User: The target is a Bet_v_1 domain-containing protein from Cephalotus follicularis.

Target sequence: MAQSSLSGKLQGEIETKAPAGKLHDAICKAYLIAKVCPEKIKSVDLQKGHWGTVGSIITWNYLIEGKPEISKTVTEAIDYDNKTLTFKSIEGDILKYYKSFKHNMQAIPNGEGSLVRWTLEYEKLNDDIPDPNSMLDLVTSSCKDVGAYLTRA

Starting minibinder: SDMQEWFATLTRAKLYELLRSMEEGLRELQRKVDATAAAGGARHRNLQREYQFLHDQYKELTAVLQQ

Where is the site?

Advisor: It spans a helical patch around target K29, Y31 and K35, the H50–V54 loop, and I78–D81. Every structure and outcome here is a prediction, with no measurement behind it. Each mutant is compared with the parent sequence, the best binder so far.

User: What does L18I+M22W+E50Y+F53L do?

Advisor: It is predicted to weaken binding greatly, leaving no reliable pose. In the parent sequence, E50 hydrogen-bonds to the backbone of target V54, and F53 lies against target D25, C28, K29 and G52. Losing that carboxylate and ring may loosen helix 3.

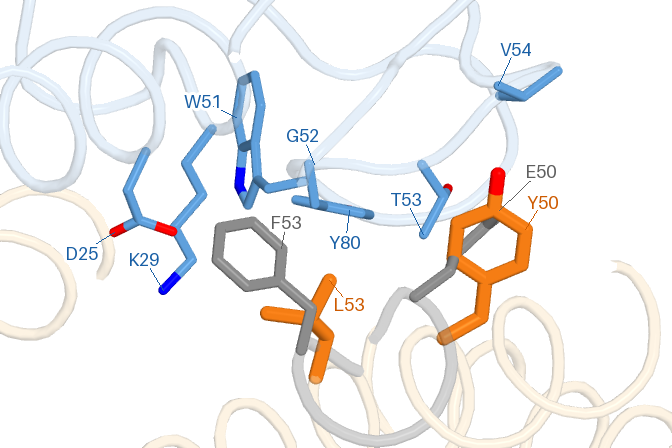
E50Y+F53L near target K29, V54 and Y80, with old side chains gray, new ones orange and target residues blue. Throughout, dashed lines are the polar contacts of just the one model drawn; the text counts only contacts that most of the models share.

User: And W6L+L18T+E50F+Q57M?

Advisor: This mutant is predicted to destabilize the complex severely, and its placement is uncertain. Leucine probably covers target Y31 and W51 less fully than binder W6, while phenylalanine's ring cannot replace E50's hydrogen bond.

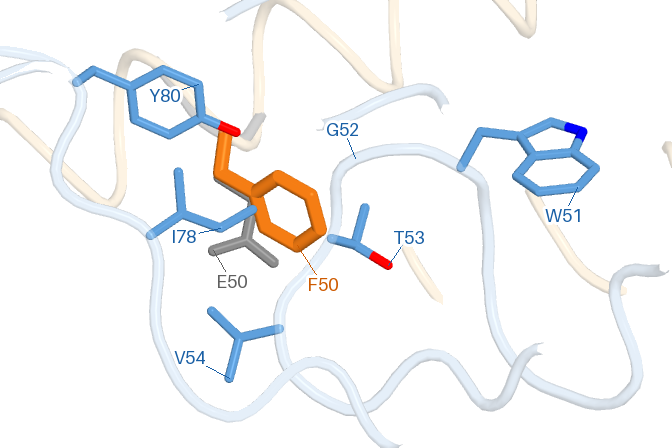
E50F overlaid on the parent pose near target T53, V54 and Y80.

User: What about L18M+F53Y+L54M+Q57V?

Advisor: Binding is predicted to weaken sharply, with no dependable pose. Valine lacks the amide with which binder Q57 can bond to target W51's backbone, and replacing L54 may disturb packing against target H50.

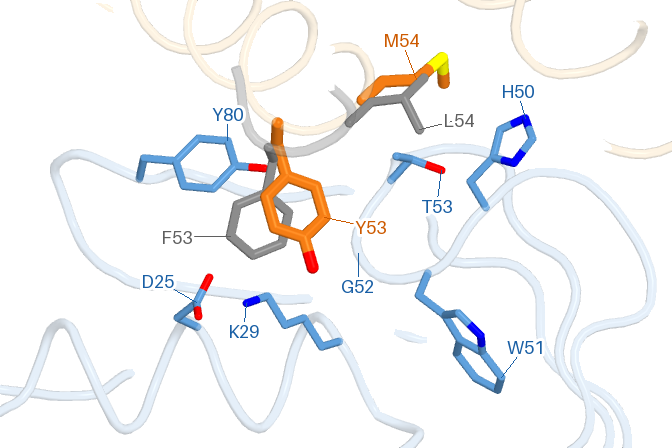
F53Y+L54M beside target D25, K29 and H50.

User: How does W6F+L18G+N46Y+E50L fare?

Advisor: It is predicted to destabilize the complex greatly. No clear pose emerges, but the edits remove binder N46, which bonds to the backbone of target I78 and Y80, along with E50. Glycine may also loosen helix 2.

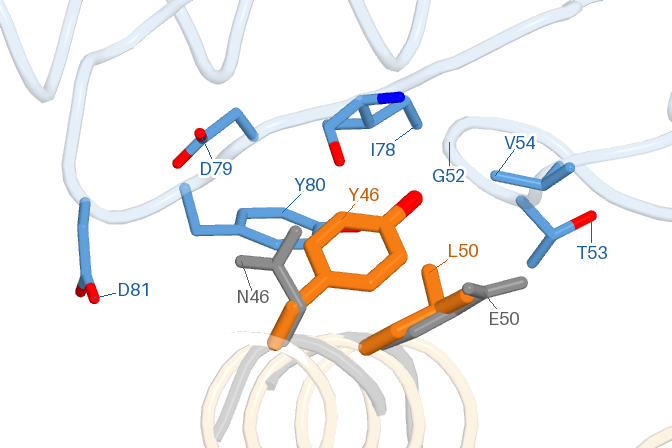
N46Y+E50L overlaid on the parent pose near target V54, I78 and Y80.

User: And E5S+N46R+E50D+Q57I?

Advisor: These edits are predicted to weaken binding markedly, leaving the pose unresolved. Serine cannot keep binder E5's salt bridge to target K35, and the other edits all replace residues that bond to the target's backbone.

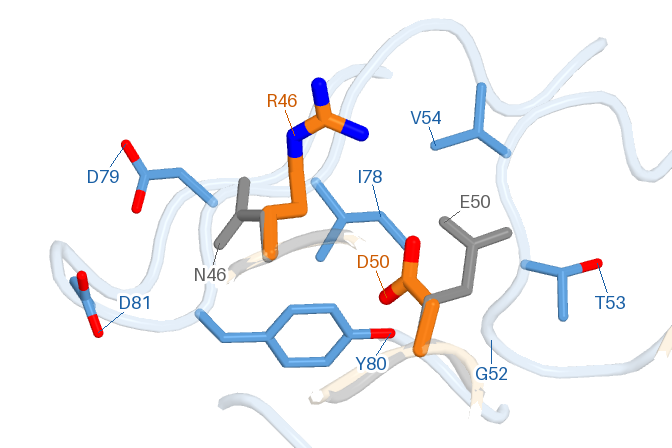
N46R+E50D overlaid on the parent pose near target V54, I78 and Y80.

User: What happens with M3D+W6Y+L10F+Q66K?

Advisor: It is predicted to strengthen binding and becomes the parent sequence. Where M3 only rests against target Y31, D3 hydrogen-bonds to it and forms a salt bridge with target K29. Y6 keeps aromatic packing against target Y31 and W51, adding a hydrogen bond to W51. Binder F10 and K66 make no lasting contact, so the new polar pairings are the likeliest cause, though no edit is isolated.

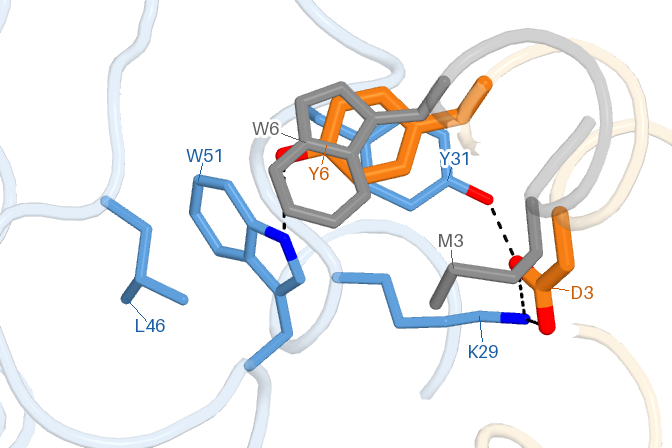
M3D+W6Y beside target K29, Y31 and W51.

User: What about D2G+D3G+G25S+R49H?

Advisor: This is predicted to destabilize the complex. The glycines give up salt bridges to target K35 and K29, and H49 loses R49's bridge to target D81. A new hydrogen bond from S25 to target H50 apparently cannot compensate.

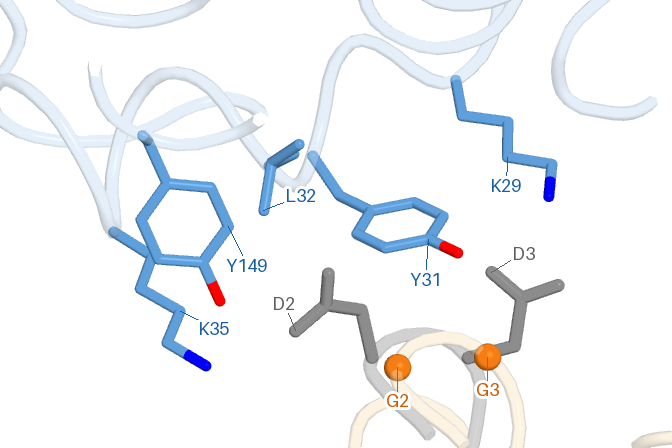
D2G+D3G near target K29, Y31, K35 and Y149.

User: And G25T+R31A+Y51R+A63E?

Advisor: The mutant is predicted to stabilize the complex, and it carries forward as the parent sequence. T25 packs against target H50, which glycine only grazes, and binder M22 regains contact there. Fuller packing around this histidine may explain the gain, though the other edits, which lack steady contacts, could help indirectly.

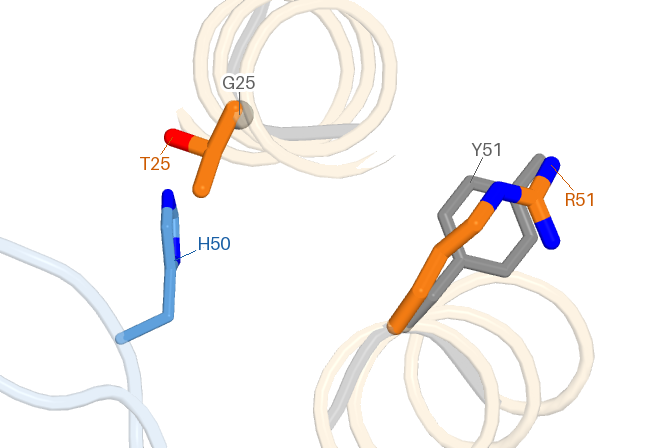
G25T+Y51R shown with target H50.

User: What does D3E+Y6W+T25S+H55R do?

Advisor: It is predicted to weaken binding greatly. E3 keeps the salt bridge to target K29 but loses packing there, W6 lacks Y6's hydrogen bond to target W51, and S25 trades packing for a hydrogen bond at target H50. Exact fit may matter even among similar residues.

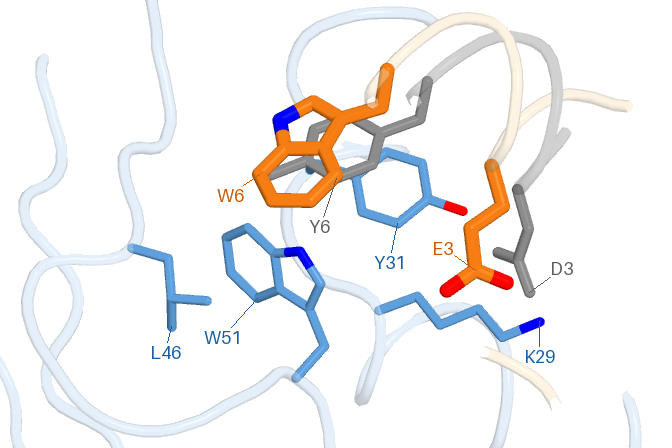
D3E+Y6W beside target K29, Y31 and W51.

User: How about D2E+E5A+E50R+L54V?

Advisor: Together they are predicted to destabilize the complex severely. E2 preserves D2's contacts, but A5 loses the bridge to target K35, R50 loses the bond to target V54's backbone, and the binder's new valine no longer reaches target H50.

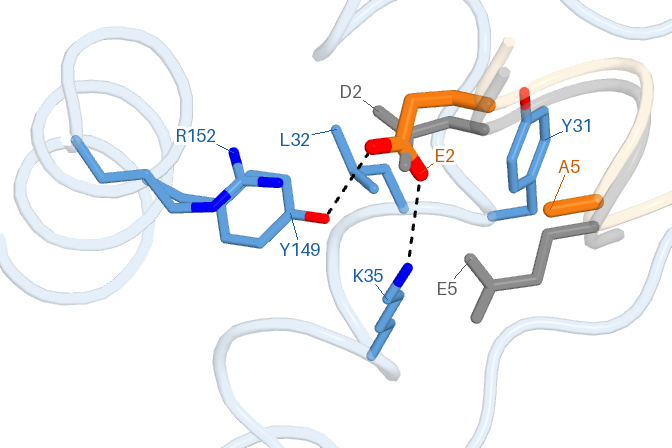
D2E+E5A near target L32, K35 and Y149.

User: And R49Q+E50Q+L54I+Q57M?

Advisor: Binding is predicted to weaken substantially. Q49 reduces the salt bridge with target D81 to a hydrogen bond, and M57 packs against target W51 without bonding to its backbone. Those losses may contribute, while Q50 retains E50's contacts.

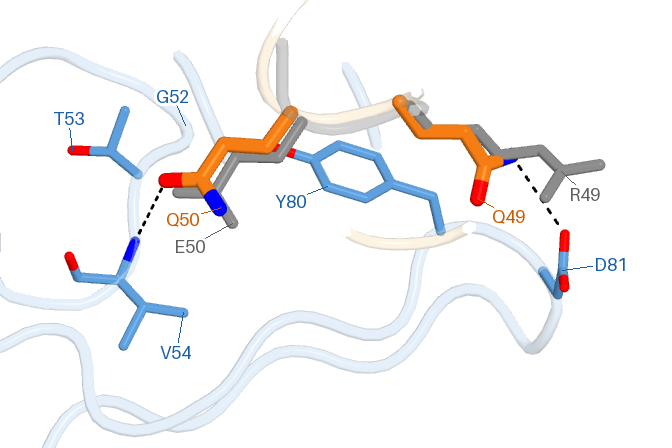
R49Q+E50Q beside target V54, Y80 and D81.

User: What about E5F+S21D+E50Q+L54I?

Advisor: This mutant is predicted to destabilize the complex greatly. F5 forfeits the salt bridge to target K35, yet D21 and I54 still contact target H50, and Q50 still bonds to target V54. The contacts only partly explain so large an effect.

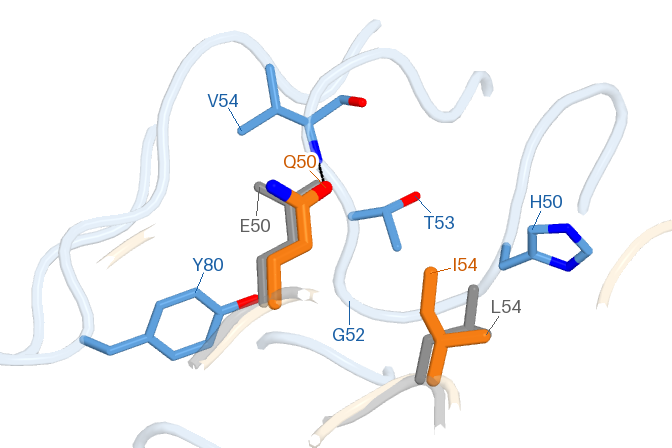
E50Q+L54I near target H50, T53 and V54.

User: How does D3L+E5Q+L18V+F53E fare?

Advisor: It is predicted to weaken binding. L3 and Q5 lose the bridges to target K29 and K35. E53 forms its own with K29, but replaces a broad nonpolar ring with a negative charge near target D25, which probably repels it.

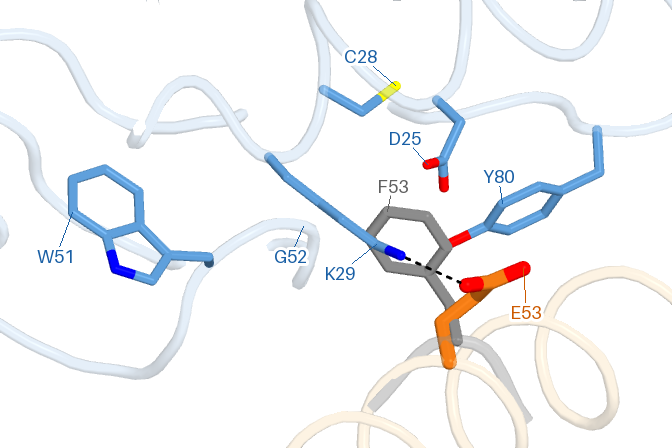
F53E among target D25, C28, K29 and Y80.

User: And E5D+L18F+R49Y+E50D?

Advisor: The combination is predicted to destabilize the complex sharply, with no trustworthy pose. The shorter aspartates may struggle to reach target K35 and V54, and tyrosine lacks R49's charge for pairing with target D81.

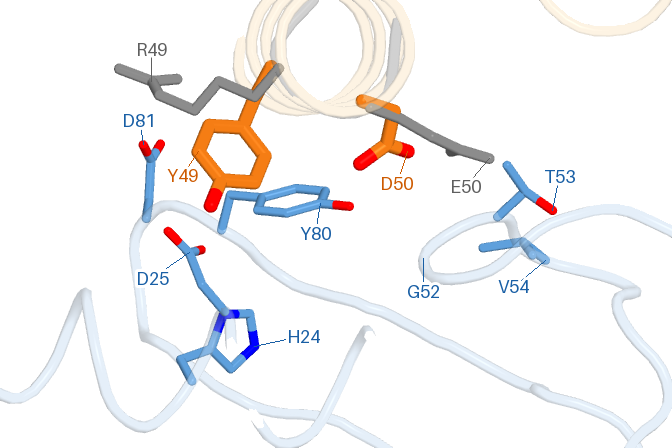
R49Y+E50D overlaid on the parent pose near target V54, Y80 and D81.

User: What does R51H+K59E+T62I+E63A do?

Advisor: It is predicted to leave binding essentially unchanged, so the parent sequence stays. These helix 3 positions have no persistent target contact before or after, which probably explains their tolerance.

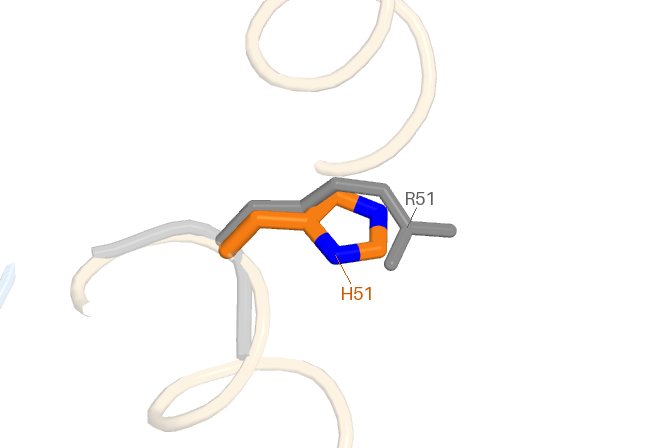
R51H, with no target residue near enough to draw.

User: How about D2V+Y6L+L18T+S21L?

Advisor: These edits are predicted to weaken binding severely. V2 still touches target L32 but loses K35 and Y149, L6 keeps target Y31 but loses W51, and L21 drops the hydrogen bond to target H50. Aliphatic side chains seem poor substitutes where polar groups have partners.

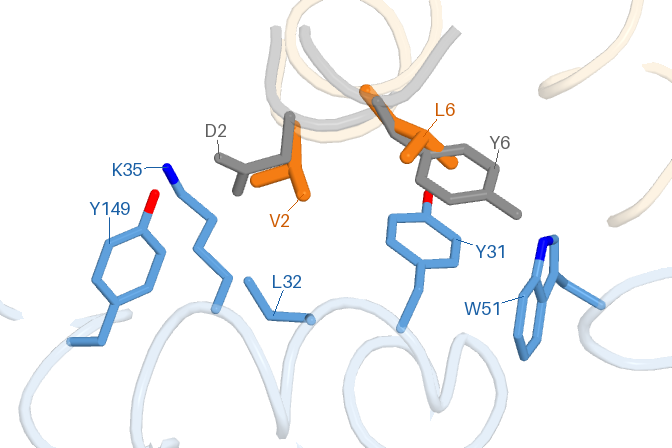
D2V+Y6L near target Y31, K35, W51 and Y149.

User: And D2F+D3A+F53Y+Q57D?

Advisor: It is predicted to destabilize the complex greatly. Y53 gains a hydrogen bond to target D25, and D57 pairs with target K29 and Y31. These apparently cannot offset losing the salt bridges of binder D2 and D3, and Q57's bond to target W51's backbone.

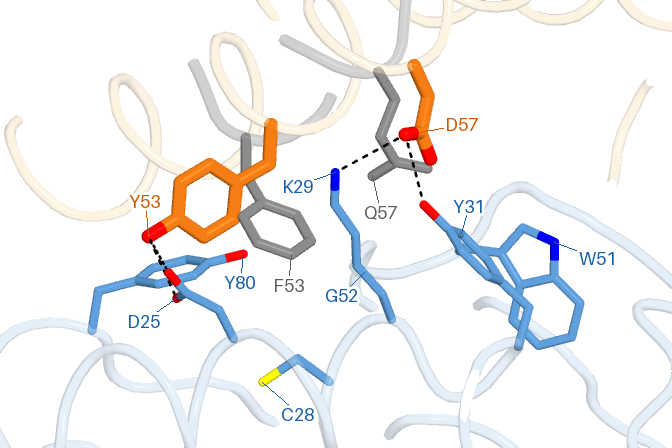
F53Y+Q57D beside target D25, K29, Y31 and W51.

User: Which design is best overall?

Advisor: The one combining M3D+W6Y+L10F+Q66K with G25T+R31A+Y51R+A63E. These edits are predicted to strengthen binding greatly over the start, with a confidently modelled interface.

Final sequence: SDDQEYFATFTRAKLYELLRSMEETLRELQAKVDATAAAGGARHRNLQRERQFLHDQYKELTEVLKQ

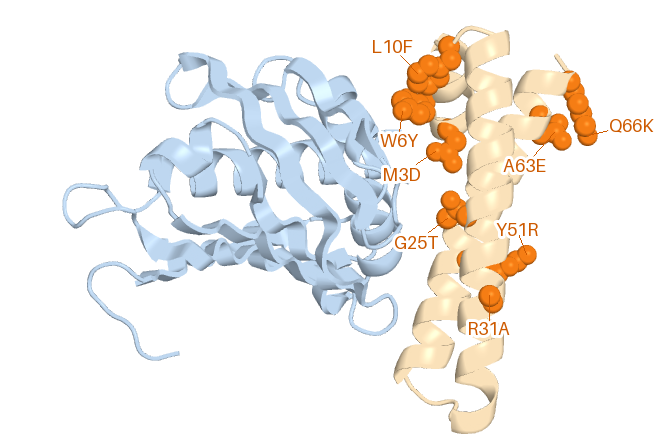
The final complex, with the target pale blue, the binder pale orange and side chains differing from the start as orange spheres.

User: What does this target want from a binder?

Advisor: Edits come in groups, so individual preferences are inferences. On helix 1, the predictions favor acidic D2, D3 and E5 facing target K29 and K35, with Y6 offering target W51 both a ring and a hydroxyl. On helix 2, they favor S21 hydrogen-bonding to target H50 while M22 and T25 pack against it.

On helix 3, they favor positive R45 and R49 beside target D81, polar N46, E50 and Q57 bonding to the target's backbone, and nonpolar F53 and L54 for packing. Every mutant replacing E50 is predicted to weaken binding greatly, even with aspartate or glutamine there.

The predictions argue against removing helix 1's acids, replacing hydrogen-bonding residues with hydrophobic ones, or placing negative charge beside target D25. Binder positions 51, 59, 62 and 63 appear freer to vary.